Student: Which surface of bacterial peptide deformylase does this nanobody cover?

The target: MKLKLVKGANQEILRTRCDEVLDFDSDLEKLVESMKKMMVKSRGVGIAAPQVDINARIFIFTKNVDREDVGNQIVEAINPVVLNVSTDTILGEEGCLSLPGVYGNVRRPLDCMVSYFNAKGEKITENLRGFDARVFLHELDHLNGVLFIDKLEDQIAM

The starting nanobody: QVQLQESGGGLVQPGGSLRLSCAASGRTISGRPASWFRQAPGKEREFVAVAFGGDGETFYADSVQGRFTVSRDDAKNTVYLQMNSLKPEDTAVYYCAIPAGGRVGYAYYYWGQGTQVTVSS

Computed backbone of the complex, before any changes:
């Protein structure tokens, strides 16, 4: 399966609320593997299905990117949901493979409790913290037609 | 300090084989994707292959699928690229890469110095 990155903030698919995945079959497994390949090929830490012109609630995210003591985990998240978020928030820099050369600071919850399925249909529920939470929430926004440029904040002097 | 050292490049005729090695130090490859990229003169660096750490899966660029095999030996902190049925189009400097961190959107990588592969009739 050949995938192509969608680029540009005004592309219709990037502004679409994506459909739930209903069938956990071999075509889904092939799509997930192709998305992982595209993410690595493009040197990304995450990629969402609308970024490859697919209307589906699927993204790939890389866990532990900022950790020296554990290995990175490349994980598919299918039909992801947020169960809870922390009241604490943190400002952090974000970019996007679909918006090359664009960067900005986005405020997000520090932690989140999430649930999602893998390609085999197994349910995962976990608490994500810090950078892992930020990646997950960024990719989830893609599935709702939201880009990080919609959430930009200026740096605030203290 | 993280270092990646590629070896095993050389001159080979079309249809020949080479095996590249990349020895990492200062950072374990265990649990991390380990990748090969290549760059031909005048072209951008392009993806060749990746061996994922966790689930043991591999992915290849379409141009090398079926001819190249990536593998890893986590105990030796080394990743390999077996290149068979080599073509003149495979001529490039081959680099290995492992993740170095990132920001949302983009990963940072450590890169080796590269090893030259030349396929010439």
């Amino acid at each position: 399966m050949k995938l192509k990155l969608v680029k540009g903030a005004n592309q219709e698919i990037l502004r679409t609320r994506c459909d739930e995945v209903l069938d956990f079959d071999s075509d889904l497994e092939k799509l997930v593997e192709s998305m992982k390949k595209m993410m690595v090929k493009s040197r990304g830490v995450g990629i969402a299905a609308p970024q490859v012109d697919i209307n589906a609630r699927i993204f790939i995210f890389t866990k532990n990117v900022d950790r020296e003591d554990v290995g990175n985990q490349i994980v598919e998240a299918i039909n992801p949901v947020v169960l809870n978020v922390s009241t604490d928030t943190i400002l952090g820099e974000e970019g996007c493979l679909s918006l090359p050369g664009v960067y900005g600071n986005v405020r997000r919850p520090l932690d989140c409790m999430v649930s999602y399925f893998n390609a085999k249909g197994e349910k995962i529920t976990e608490n994500l913290r810090g950078f892992d939470a930020r990646v997950f929430l960024h990719e989830l926004d893609h599935l709702n037609g939201v880009l990080f440029i919609d959430k930009l904040e200026d740096q605030i002097a203290m | 300090q993280v270092q990646l050292q590629e070896s095993g490049g050389g001159l080979v005729q079309p249809g020949g084989s080479l095996r590249l090695s990349c020895a990492a130090s200062g950072r374990t490859i265990s649990g991390r994707p380990a990748s090969w990229f290549r760059q031909a003169p005048g072209k951008e660096r392009e993806f060749v292959a990746v061996a994922f750490g966790g689930d043991g899966e591999t992915f290849y660029a379409d141009s090398v699928q079926g001819r190249f095999t990536v593998s890893r030996d986590d105990a030796k902190n080394t990743v390999y690229l077996q290149m068979n049925s080599l073509k003149p189009e495979d001529t490039a400097v081959y680099y290995c890469a492992i993740p170095a961190g990132g920001r949302v959107g983009y990963a940072y990588y450590y890169w080796g110095q590269g090893t030259q592969v030349t396929v010439s009739s």

Tutor: A helix carrying K37 and V40, the stretch from V65 to I74, and a cleft between R43 and H138. Both chains are numbered sequentially, with no antibody scheme. Every structure here is predicted, and every binding verdict is computed from those structures, not measured. Each design makes replacements in the parent, the best binder so far.

Student: Do S to T at position 35 and F to N at position 52 reduce binding?

Tutor: No, they increase predicted binding, and this becomes the parent. In CDR2, F52 lay against target V40 and I74; N52 keeps the I74 contact and hydrogen-bonds to its backbone, a plausible benefit. Position 35 only grazes V40 either way.

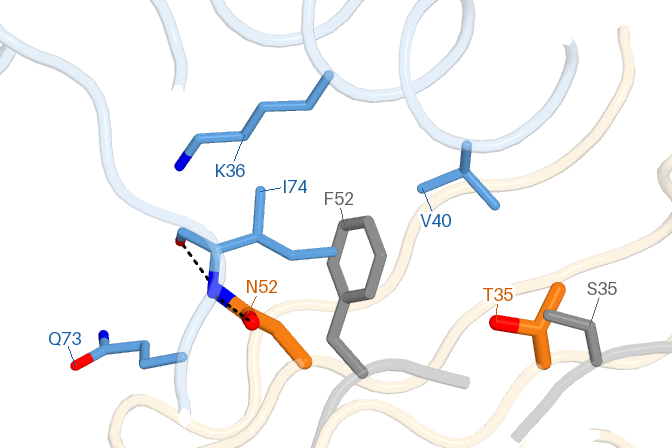
Replacements at 35 and 52 near target V40 and I74, with old side chains gray, new ones orange and target residues blue. Here and below, any dashes link polar atoms that lie close in one sampled model; the text follows the consensus of the predictions, so the two can differ.

Student: Would N to F at position 52 with A to I at position 107 be a gain or a loss?

Tutor: A large predicted loss, with no reliable pose. Phenylalanine cannot make N52's hydrogen bond, and branched isoleucine may disturb the backbone bond between CDR3's A107 and target R43.

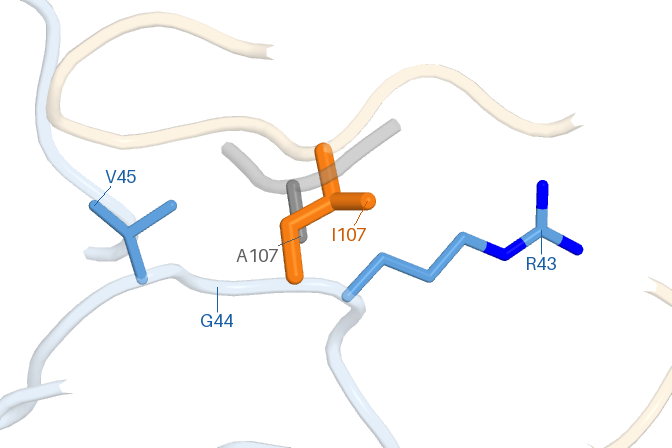
A to I at 107, beside target R43, G44 and V45.

Student: Would G to F at position 101 and G to N at position 105 help or hurt?

Tutor: Hurt badly; the prediction finds no convincing pose. In CDR3, G101 bonded to target V65's backbone and G105 sat lightly in the cleft. Side chains may crowd these spots.

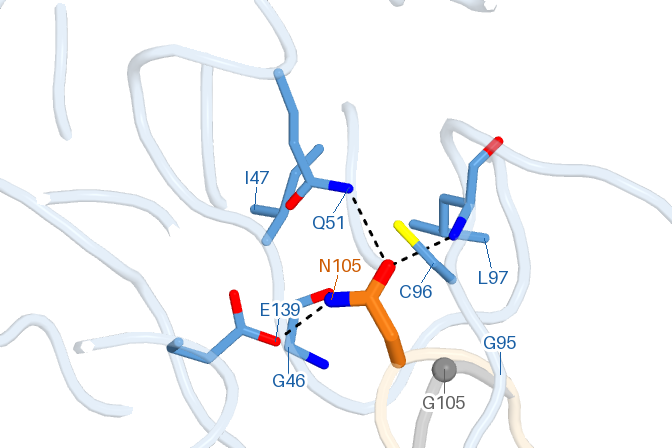
G to N at 105, near target G95, C96 and L97.

Student: Assess whether N to D at position 52 and G to D at position 53 damage binding.

Tutor: They do; predicted binding suffers heavily, and the pose is uncertain. Aspartate cannot donate N52's hydrogen bond, and two adjacent negative charges may sit poorly beside target Q73 and I74.

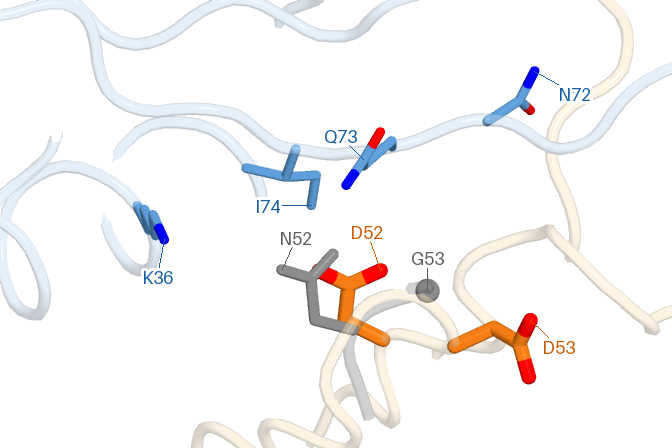
Aspartates at 52 and 53, near target N72, Q73 and I74.

Student: Do P to L at position 33 and T to S at position 35 reduce binding?

Tutor: No, predicted binding rises greatly, giving a new parent. In CDR1, P33 rested on target N72 and I74. L33 still meets I74 and adds a hydrogen bond from its backbone to N72, perhaps because leucine has the backbone NH that proline lacks. The restored S35 again just brushes V40.

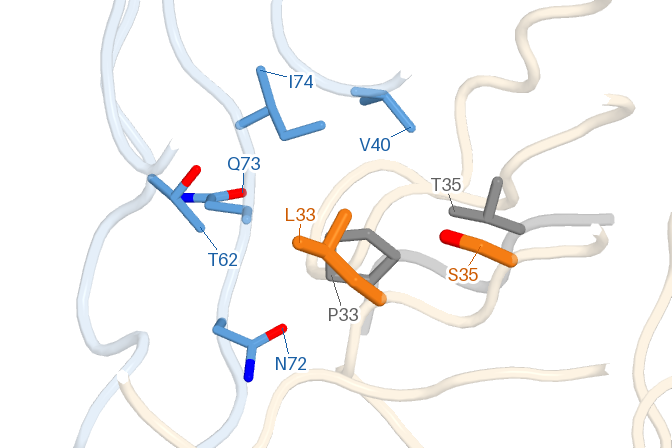
Replacements at 33 and 35, near target V40, N72 and I74.

Student: Would N to F at position 52 with A to Y at position 107 be a gain or a loss?

Tutor: A large loss in the model. Y107 adds contact with target G44, V45 and V65, but F52 gives up the hydrogen bond to I74, and binder R27 loses its salt bridge to target E68.

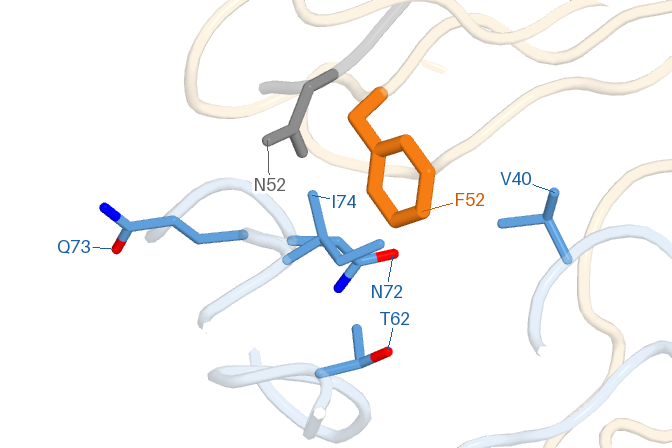
N to F at 52, near target V40, N72 and I74.

Student: Would D to I at position 55 and Y to E at position 109 help or hurt?

Tutor: Hurt, as predicted. I55 lies closer against target Q73, and E109 adds a salt bridge to target R43, where tyrosine simply rested. That pairing may not repay the loss of an aromatic face against arginine.

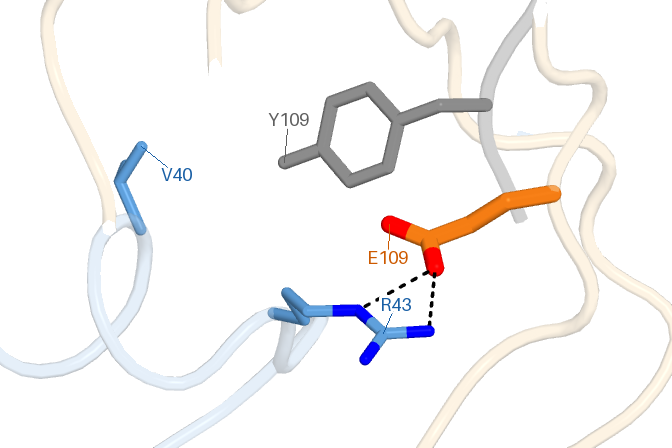
Y to E at 109, beside target R43.

Student: Assess whether R to Y at position 32 and L to Y at position 33 damage binding.

Tutor: They don't; predicted binding is stable, and the parent stays. R32 bonded to the target backbone at R67, E68 and V70; Y32 does so at E68 and D69. Y33 preserves leucine's contacts and reaches target T62.

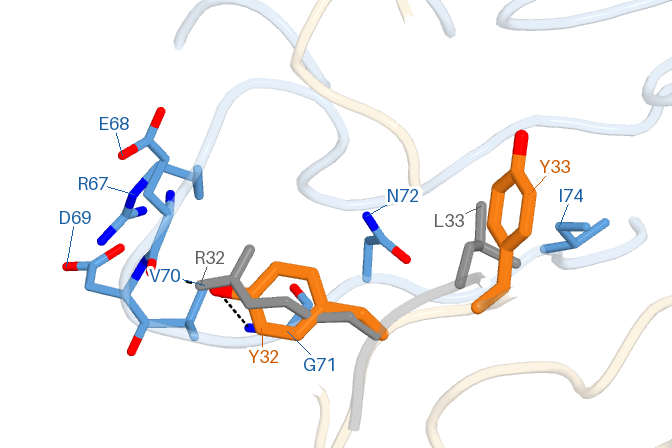
Tyrosines at 32 and 33, along target R67 to N72 and I74.

Student: Do G to L at position 105 and A to Y at position 107 reduce binding?

Tutor: Yes, they reduce predicted binding. L105 reaches target V45, F131, V135 and H138, and Y107 adds a hydrogen bond to N72. Binder R32 loses backbone partners, though, so the added bulk may shift the fit.

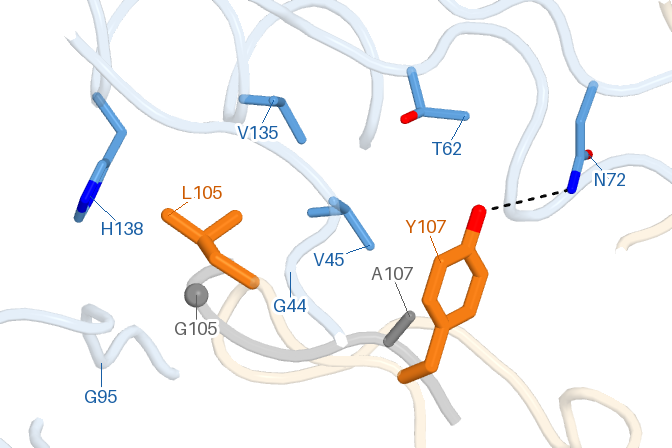
Replacements at 105 and 107, near target V45, N72 and H138.

Student: Would R to Q at position 103 with Y to D at position 109 be a gain or a loss?

Tutor: A large predicted loss. Q103 still touches target E93 and Y103 but cannot keep arginine's salt bridge to E93. D109 pairs with target R43 but gives up tyrosine's broad contact. Either could contribute.

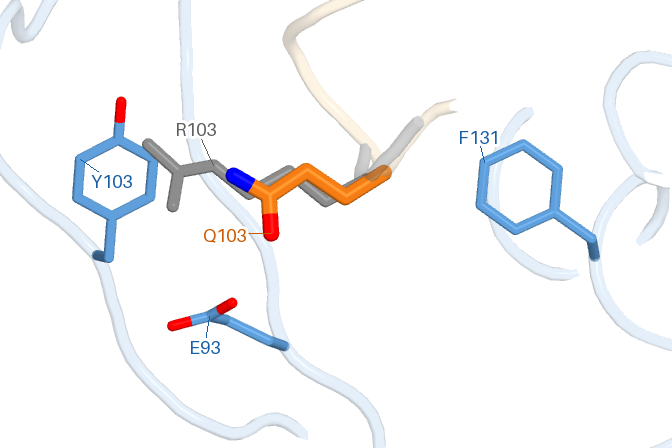
R to Q at 103, near target E93 and Y103.

Student: Would R to H at position 27 and N to F at position 52 help or hurt?

Tutor: Hurt considerably, in the model. H27 touches target E68 without the salt bridge, and F52 again forfeits the bond to I74. Every return to F52 so far fares badly, though always with a second replacement.

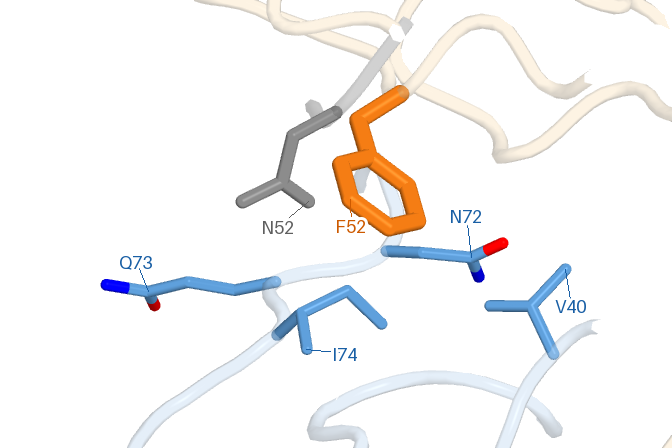
N to F at 52, beside target V40 and I74.

Student: Assess whether G to L at position 101 and Y to N at position 106 damage binding.

Tutor: They do; predicted binding suffers greatly. L101 meets target D66 but loses glycine's backbone bond to V65. N106 trades tyrosine's contact with target L97 for a hydrogen bond to S42.

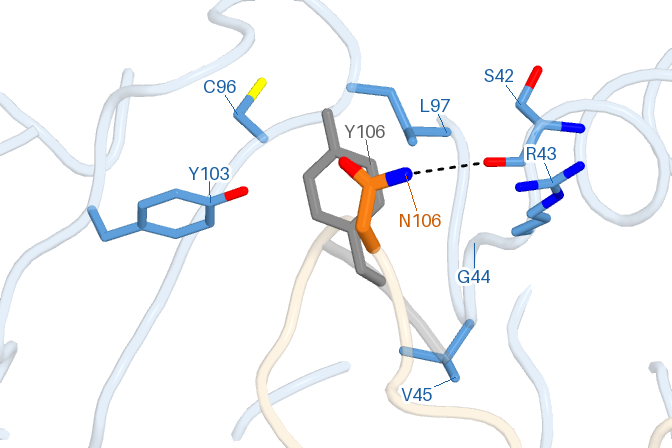
Y to N at 106, near target S42 and L97.

Student: Do N to V at position 52 and Y to W at position 109 reduce binding?

Tutor: No, predicted binding holds, and the parent remains. V52 fits against target Q73 and I74 without a hydrogen bond, so compact shape may matter more than that bond. W109 keeps a ring on target R43 and bonds to its backbone, which might also compensate.

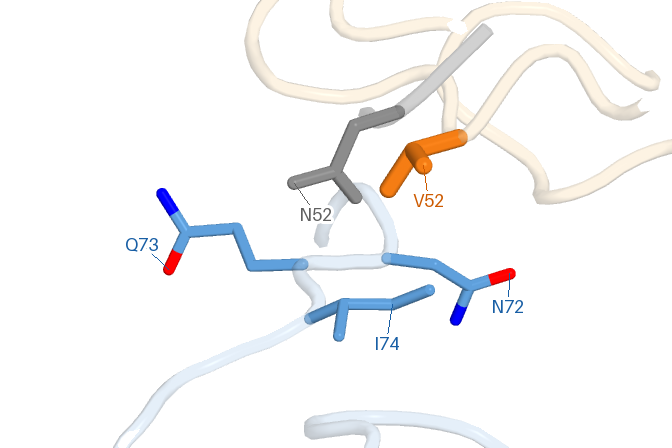
N to V at 52, beside target Q73 and I74.

Student: Would F to D at position 59 with A to V at position 107 be a gain or a loss?

Tutor: A large predicted loss, leaving no trustworthy pose. F59 covered target E33, K36 and K37, which a short aspartate probably cannot do. Valine also adds branching beside target R43.

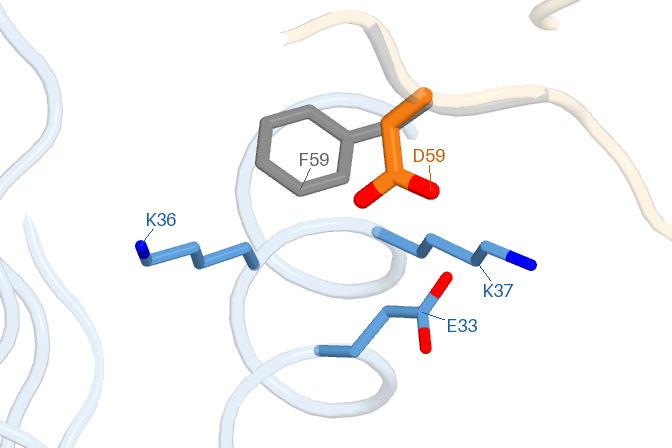
F to D at 59, near target E33, K36 and K37.

Student: Would S to I at position 35 and G to L at position 53 help or hurt?

Tutor: Hurt, by prediction. I35 gains contact with target V40, while L53 finds no lasting partner where glycine skimmed N72 and Q73. The turn may prefer glycine, but these contacts don't settle the cause.

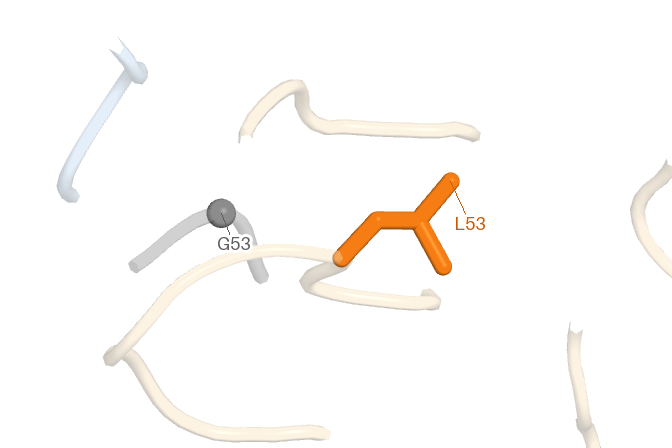
G to L at 53, with the old binder overlaid on the new pose and no target residue near enough to draw.

Student: Assess whether G to R at position 31 and Y to I at position 106 damage binding.

Tutor: They don't; computed binding is steady, so the parent stands. R31 keeps the backbone bond to target N72. I106 only skims L97, suggesting that tyrosine's contact there is dispensable.

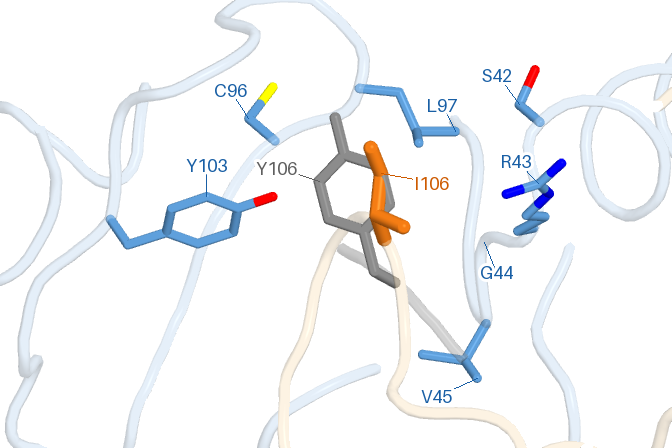
Y to I at 106, near target R43 and L97.

Student: Do R to S at position 103 and Y to H at position 106 reduce binding?

Tutor: No, modelled binding holds, without displacing the parent. The salt bridge to target E93 and the contact with L97 both go. Losing that bridge therefore seems insufficient to explain the earlier drop with Q103, which casts suspicion on D109.

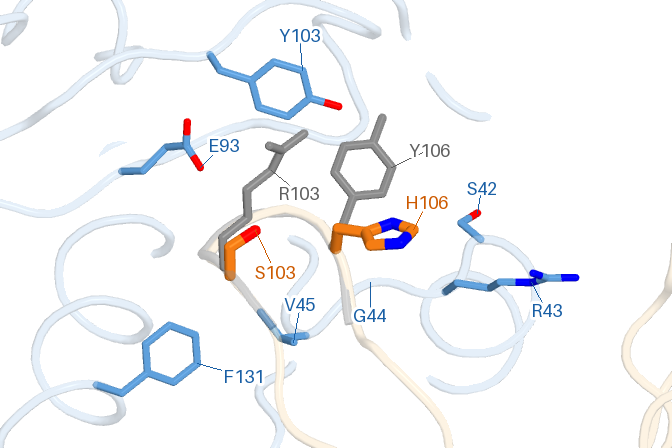
Replacements at 103 and 106, near target R43, E93 and Y103.

Student: Would N to S at position 52 with G to L at position 101 be a gain or a loss?

Tutor: A large predicted loss. S52 lets go of target Q73 and I74, perhaps being too small, and L101 again swaps the V65 backbone bond for contact with D66.

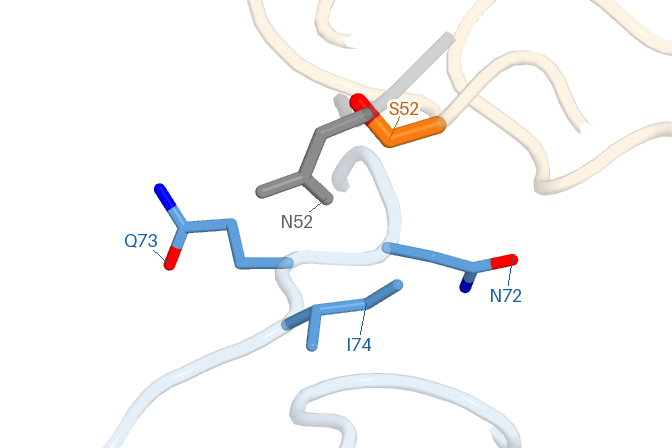
N to S at 52, near target N72, Q73 and I74.

Student: Which design is best overall?

Tutor: The one with L33 and N52, which has a confidently modelled interface and far better predicted binding than the start.

Its sequence: QVQLQESGGGLVQPGGSLRLSCAASGRTISGRLASWFRQAPGKEREFVAVANGGDGETFYADSVQGRFTVSRDDAKNTVYLQMNSLKPEDTAVYYCAIPAGGRVGYAYYYWGQGTQVTVSS

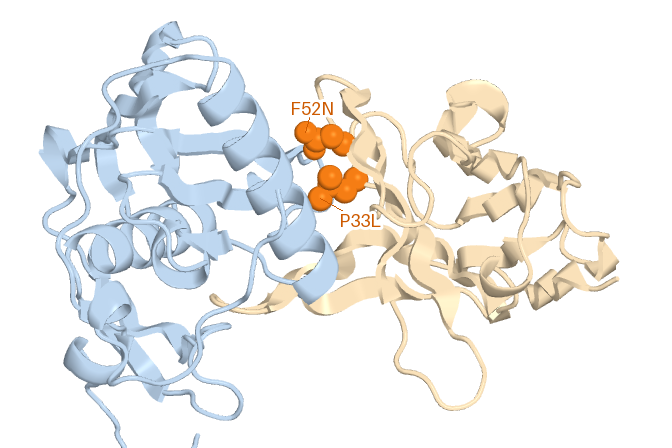
The final complex, with the target pale blue, the binder pale orange and changed side chains as orange spheres.

Student: What does this target want from a binder?

Tutor: The predictions favor leucine or tyrosine at binder position 33 and compact asparagine or valine at 52, both against target I74. They favor glycine at 53, 101 and 105, alanine at 107, and aromatics at 59 on the helix and 109 on target R43. Binder R27 pairs with target E68 and V104 occupies the cleft, while 31, 32, 103 and 106 tolerate some variety. Since replacements come in pairs, individual effects are inferred, but the predictions discourage phenylalanine at 52, bulk at those glycines or at 107, and acids in place of the aromatics.